User: How can a small protein grip a site made mostly of loops, where greasy side chains lie among acidic residues and exposed backbone? The target is immunity protein 51 of a polymorphic toxin system from Hyphomicrobiales, and the binder has 82 residues.

Target: MSRYTITLLKGERTDDEAVIGFDPPLRTFFLQGFDTDDDFGSPEIWLGTLLEEFPTLEGVIEAARRQGYEVRGLERADMIALLAEAGHDYEPSIAEKLGFIL

Starting binder: QHYRVNEKELDRRIEYATSRNNATYEKVESDKTVTYVFTAKDGYTVVMVYEKKDDIVTLDIKKNGVQVEVIFASADAFLFPR

Folding the sequences together gives this model.
Amino acid sequence: MSRYTITLLKGERTDDEAVIGFDPPLRTFFLQGFDTDDDFGSPEIWLGTLLEEFPTLEGVIEAARRQGYEVRGLERADMIALLAEAGHDYEPSIAEKLGFIL
Amino acid sequence: QHYRVNEKELDRRIEYATSRNNATYEKVESDKTVTYVFTAKDGYTVVMVYEKKDDIVTLDIKKNGVQVEVIFASADAFLFPR
């Protein structure tokens, strides 16, 4: 699993510690940002939690945009590394082989 | 209230994985989490933690004590993929 720090904007709010990446077990791009003020809570935005949900980087970025979030700070080198990782032929994950993911 | 339905489905999922792999599991429940510890004969172990408040499932998969895979997902996504 690769993770790259990005900036997310939502209106006047900014999160400089948000992340974007690719999850090989789920074969999806993912995006998380805006930690909640609850120590046990999930991030306010968390995309890429379903098997093969976002097969393209543009797809997860557009999904964030549709929810009102703008992605900034993804450097070209990081984008190239993400796209290279996502372009591999992945076998079913270990979780999938064991029957935890159907 | 939502978590009770998803906990039942996670119970079914661990039973399936256990049967498929001729494995065993233990379930430990607290106010905030349900933890399943799955052990297979070929050296795989899985710790599946369900966080009730946020409806999040994590899987920490080890082979012979070495972490080989980690999964983070919403329980709905994990249980009911499209």

Advisor: It has to cover nonpolar surface without stranding polar groups away from water. All structures and effects here come from a prediction model, so real binding may differ. Each variant is compared with the template, the best design so far.

User: What does L59I/I61D do in the binder's fourth strand?

Advisor: The starting binder has no reliable placement, so its contacts are unknown. Predicted binding is reduced. The variant cannot be placed either, leaving the cause uncertain.

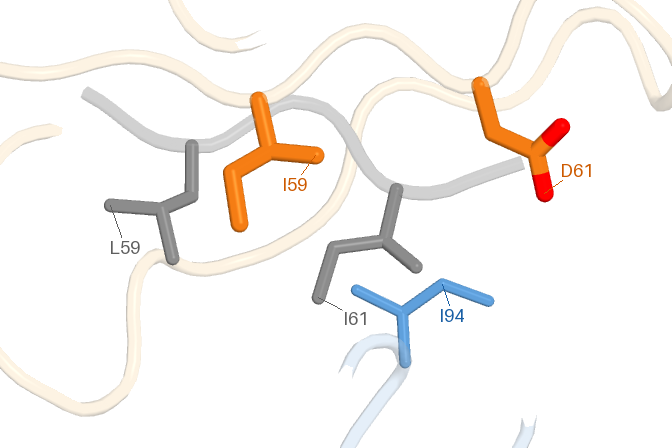
Overlay of L59I/I61D near target I94, with old side chains gray, new ones orange and target residues blue. Throughout, dashed lines are the polar contacts of just the one model drawn; the text goes by what most predictions agree on, which may be fewer bonds.

User: And R20E, in the first helix?

Advisor: R20 likewise has no known partner. The substitution is predicted to boost binding, and this variant becomes the template. The binder now has a defined position, but E20 makes no steady target contact, so contacts do not explain the gain.

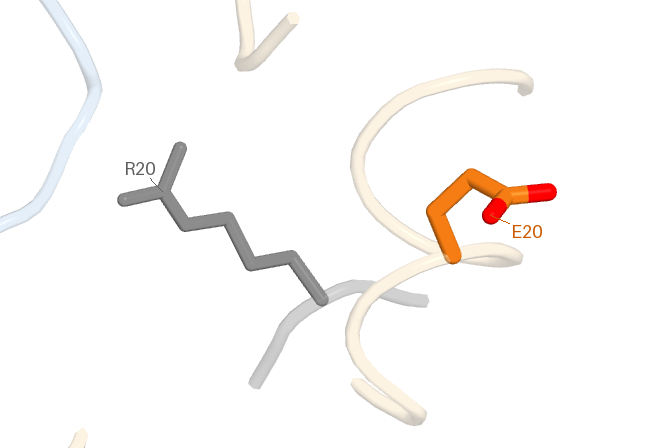
Overlay of R20E, with no target residue close enough to draw.

User: What about H2M/V46R?

Advisor: Binder loop residue H2 rests on target L50, and V46, in the third strand, on target F100. The calculation strongly disfavors the pair and finds no dependable complex. A charge beside that nonpolar ring may be costly, though neither substitution is tested alone.

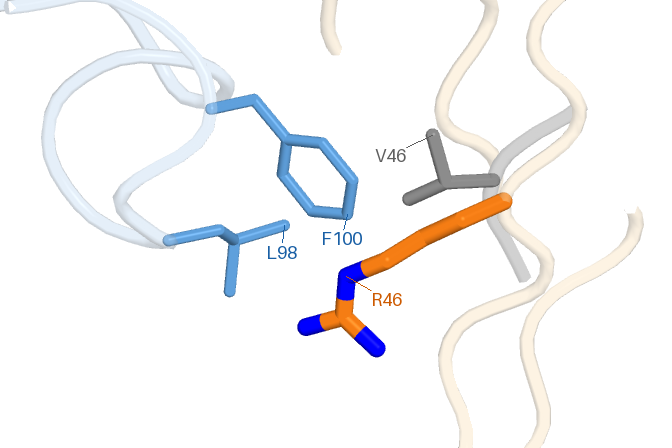
Overlay of V46R near target L98 and F100.

User: How does F38K/E69Q fare?

Advisor: F38, in the binder's second strand, meets target F100. E69, in the fifth, lies against target P25, S93 and I94 and hydrogen bonds to the backbone of I94 and A95. Predicted binding is greatly reduced, with no clear docking. Losing either an aromatic contact or a charged hydrogen bond acceptor could be responsible.

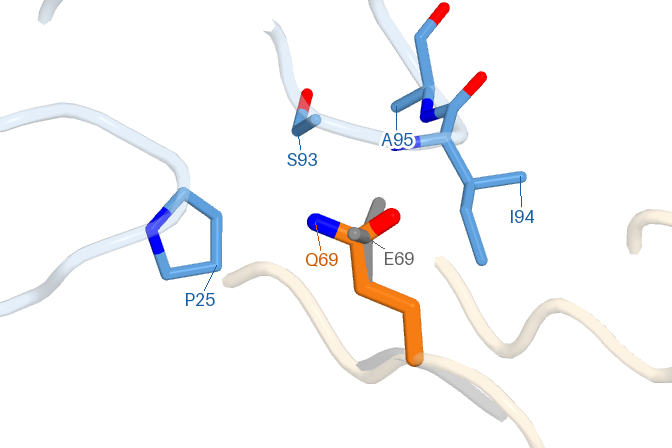
Overlay of E69Q near target P25, S93, I94 and A95.

User: What happens with F72P?

Advisor: F72, in the binder's fifth strand, leans on target W46. This variant is a much poorer predicted binder and cannot be placed reliably. Proline lacks a backbone NH and probably distorts the strand.

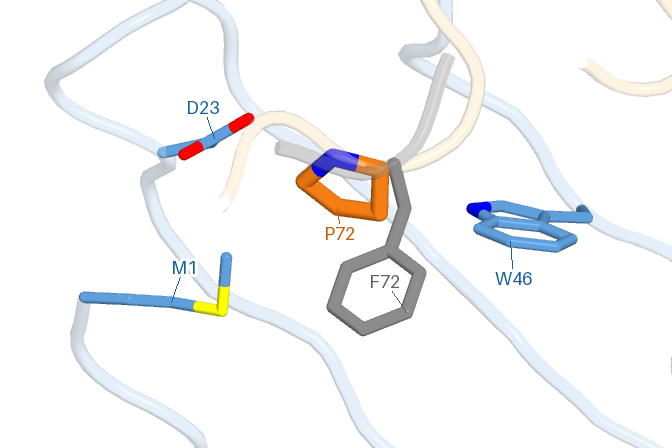
Overlay of F72P near target M1, D23 and W46.

User: And Y44F, in the third strand?

Advisor: Y44 covers target I94 and L98. Removing its hydroxyl is predicted to diminish binding sharply, and the binder's position becomes uncertain. The contacts do not explain this, since the tyrosine shows no hydrogen bond to the target.

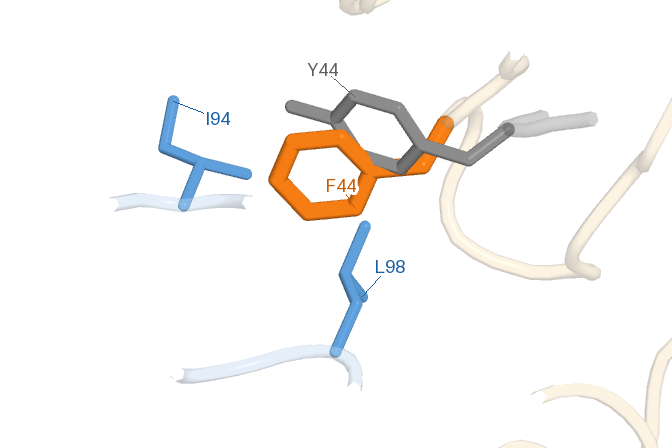
Y44F beside target I94 and L98.

User: What does L59K/L79M do?

Advisor: Binder L59 touches target F100, while L79, in a loop, touches target L102. The pair is heavily disfavored by the calculation, leaving no trustworthy arrangement. Burying lysine's charge is a plausible cause, but L79M may contribute.

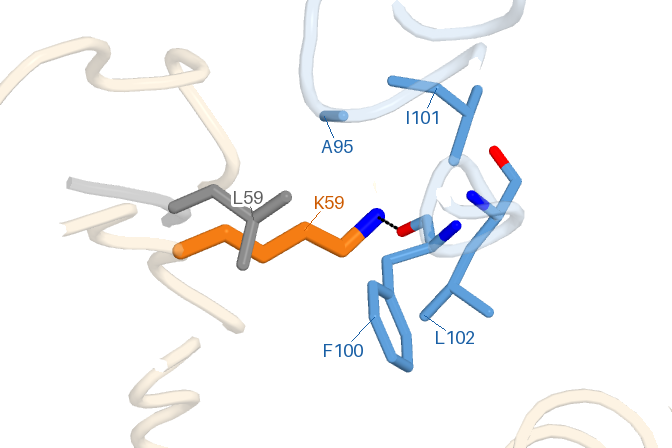
L59K near target A95, F100, I101 and L102.

User: How about F78Y, in that same loop?

Advisor: F78 sits against target F100 and I101. Predicted binding is reduced. Tyrosine keeps only F100, and binder L59 loses that residue, although binder A77 gains a backbone hydrogen bond with target L102. The hydroxyl may suit this greasy patch poorly.

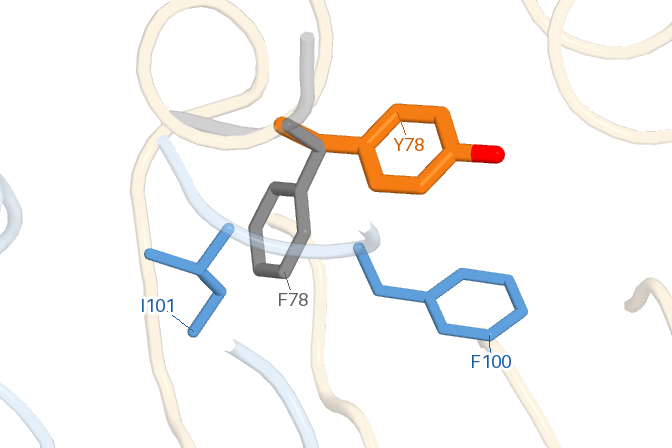
F78Y beside target F100 and I101.

User: And L59K/F72A?

Advisor: The leucine contacts target F100 and the phenylalanine target W46. This is a far poorer predicted binder, without a credible placement. Both variants containing L59K fare badly, which casts suspicion on lysine without isolating it. The template still carries only R20E.

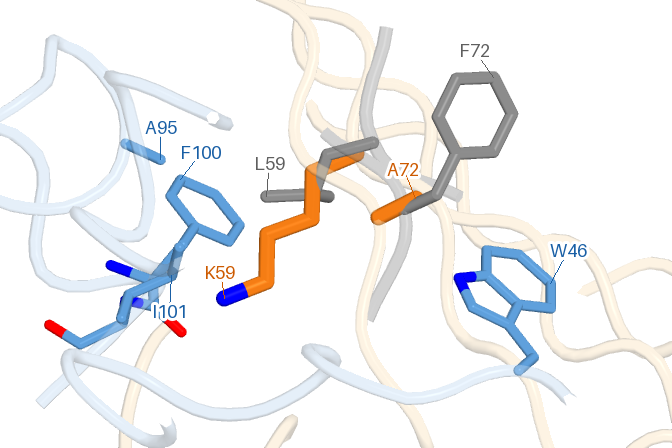
Overlay of L59K/F72A near target W46, A95, F100 and I101.

User: What about D76E/F78V?

Advisor: Binder loop residue D76 only grazes target L50, while F78 meets target F100 and I101. Predicted binding is improved, and both substitutions enter the template. E76 settles against L50, whereas V78 just brushes F100. Binder H2 gains a hydrogen bond to target E53, and binder L59 reaches target I101. Glutamate's extra length may help, but the credit cannot be divided.

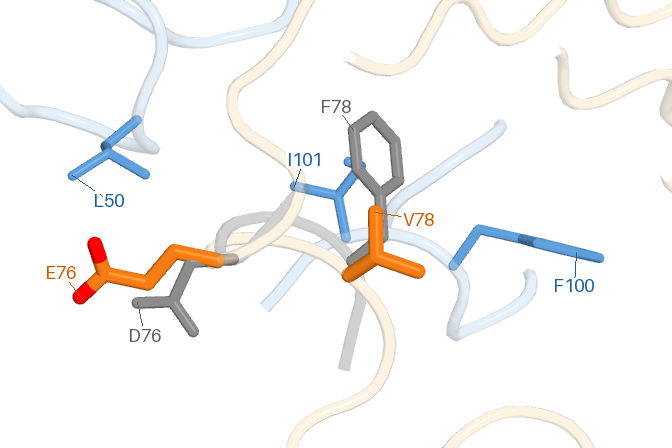
D76E/F78V near target L50, F100 and I101.

User: What does S74K do in the fifth strand?

Advisor: S74 touches target L50 and makes two hydrogen bonds with target T49, one between backbones. The substitution is predicted to diminish binding. Lysine lies against T49 and keeps the backbone bond, but loses the other bond and L50, while binder H2 releases target E53. These losses apparently outweigh new contacts from binder R82 to target L51 and L102.

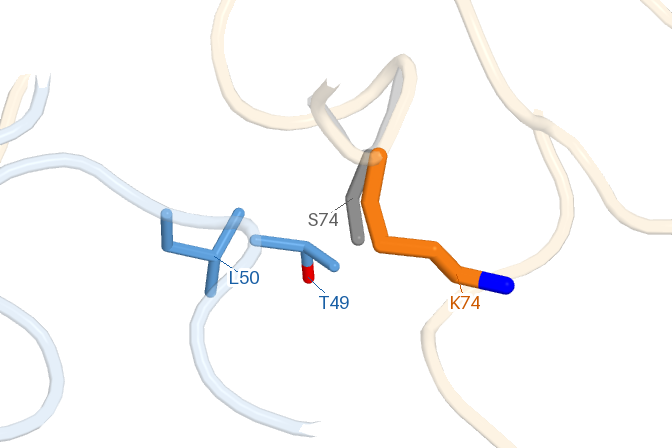
S74K beside target T49 and L50.

User: How does D54Y/V78F compare?

Advisor: D54, in a binder loop, hydrogen bonds to target S42, and V78 skims target F100. The calculation disfavors the pair. Y54 still touches S42 but bonds to target D38 instead, and F78 covers target F100 and I101. Binder K32 gains a salt bridge with target D39, while binder L59 loses I101. The missing S42 bond may matter, though either substitution could be responsible.

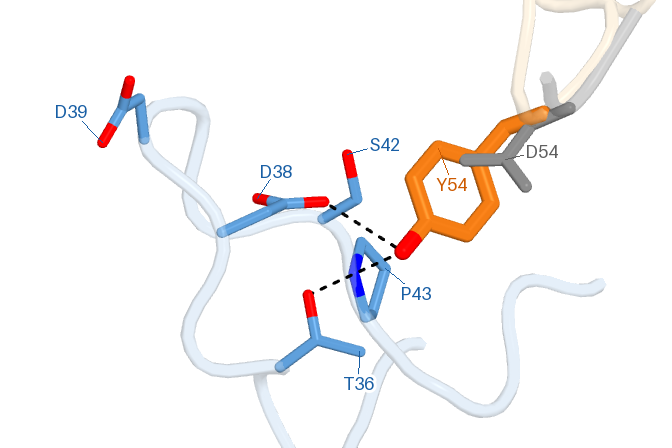
D54Y near target D38, D39 and S42.

User: And F72R/V78F?

Advisor: F72 rests on target W46, with V78 at the edge of target F100. This variant is a better predicted binder and becomes the template. R72 keeps W46, and F78 contacts target F100 and I101. Binder R13 and I14 now reach F100, and R13 also target L102, while binder H2 leaves target L50 and E53. Arginine can pair well with a tryptophan ring, but its share of the gain is unknown.

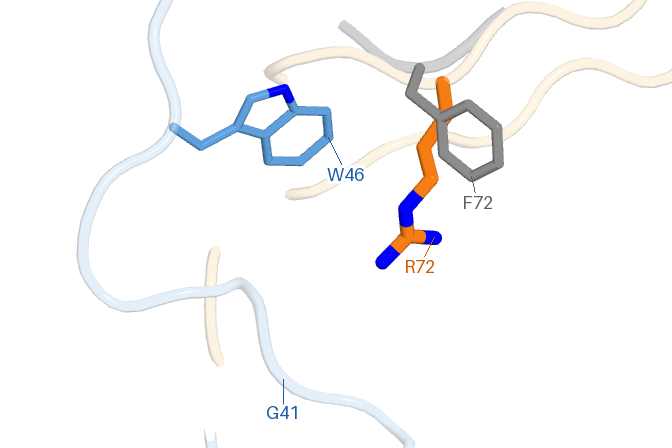
F72R near target G41 and W46.

User: What happens with M48Y/R72M?

Advisor: M48, in the binder's third strand, touches target F100, and R72 target W46. Predicted binding is greatly reduced. Both replacements keep those partners. Binder I71 and A73 gain target I101 and L26, respectively, while binder Y16 and I56 lose target G99 and S42. These exchanges do not readily explain so large a drop.

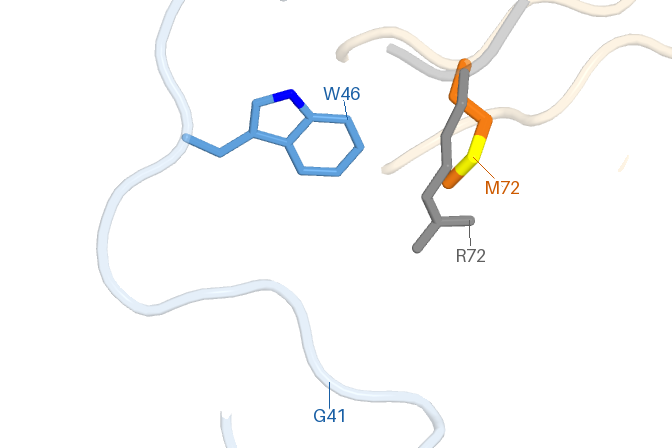
R72M near target G41 and W46.

User: What does D54Y do alone?

Advisor: Here D54 hydrogen bonds to both the backbone and side chain of target S42. The variant is a poorer predicted binder. Tyrosine bonds to target D38 and touches target F40 and S42. Binder H2 regains contacts, but the first helix loses some with target G99 and F100. Both D54Y variants thus suggest that a short acceptor suits S42 better.

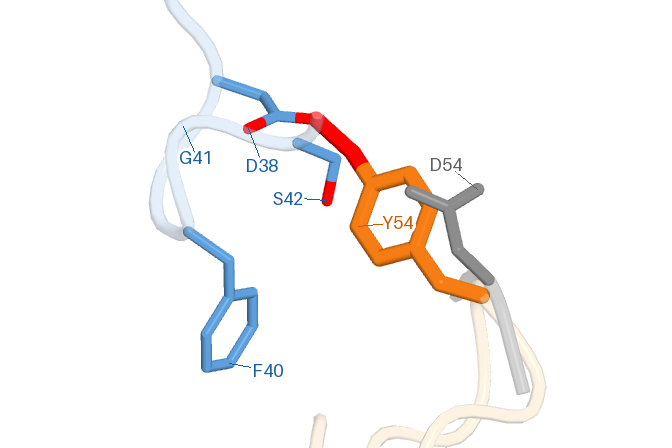
D54Y near target D38, F40, G41 and S42.

User: How about A73L, in the fifth strand?

Advisor: A73 nestles against target T49. Leucine is strongly disfavored by the calculation. It meets target L51 instead and the binder shifts, separating its R13 and M48 from target F100 and breaking its K53 salt bridge with target D38. Despite some new contacts, the larger side chain seems not to fit the original arrangement.

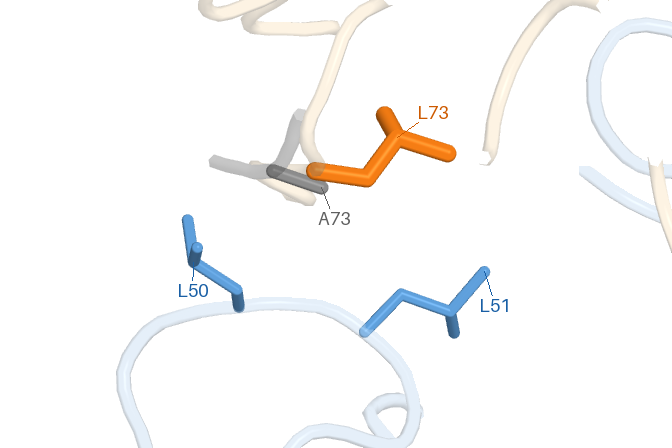
Overlay of A73L near target L50 and L51.

User: And S74K on the current template?

Advisor: S74 now makes only a backbone hydrogen bond with target T49. The substitution is predicted to boost binding and is carried forward. Lysine gives up that bond and lies along target W46 and T49. Binder R13 trades target L102 for I101, and binder M48 and F78 leave target F100. This template already lacks the contacts that S74K removes in the earlier variant, which may explain the reversal.

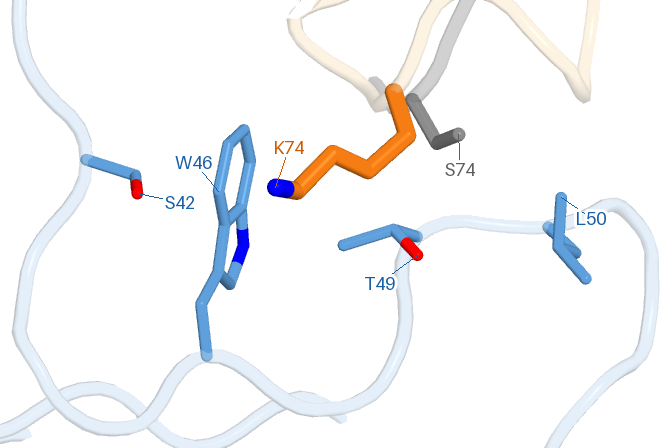
S74K near target S42, W46, T49 and L50.

User: What about K53M/E69Y?

Advisor: Binder loop residue K53 forms a salt bridge with target D38, and E69 bonds to the backbone of target I94 and A95. Predicted binding is sharply reduced, and no reliable complex emerges. Losing either polar interaction could account for it.

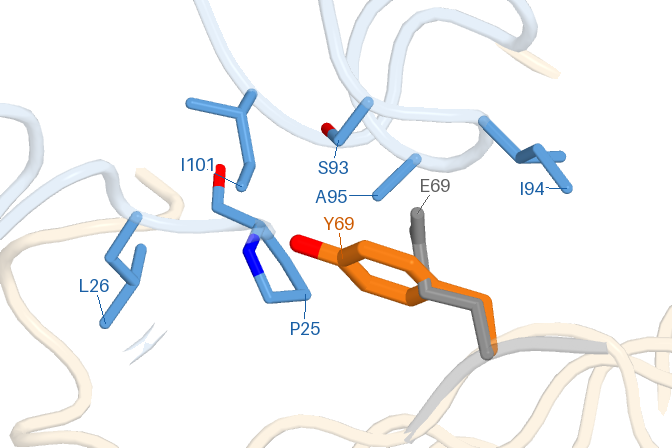
Overlay of E69Y near target P25, S93, I94 and A95.

User: Which design comes out best, and what does this target want?

Advisor: The best carries R20E/F72R/S74K/D76E, with F78 restored, and is a far better predicted binder than the start.

Its sequence is: QHYRVNEKELDRRIEYATSENNATYEKVESDKTVTYVFTAKDGYTVVMVYEKKDDIVTLDIKKNGVQVEVIRAKAEAFLFPR

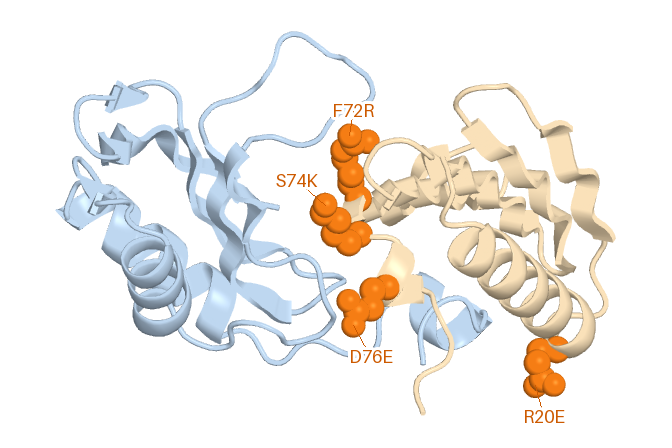
The whole final complex, with the target pale blue, the binder pale orange and side chains that differ from the start as orange spheres.

The predictions favor a nonpolar bed for target F100, formed by binder I14, A17, F38, V46 and L59. Binder Y44 and I61 cover target I94 and L98, and binder F78 meets target I101. Around these they favor polar anchors: glutamate at 69 for the backbone of target I94 and A95, aspartate at 54 for target S42, and lysine at 53 for target D38. Long, charged side chains suit the remaining surface, with binder R72 and K74 on target W46 and binder E76 on target L50, though K74 helps in only one of two backgrounds. E20 is favored without a steady contact.

They disfavor proline at binder position 72, leucine's bulk at 73, tyrosine at 54 or 78, and removal of the Y44 hydroxyl. Charges in the nonpolar bed and replacements for E69 also look best avoided, although that evidence comes only from paired substitutions.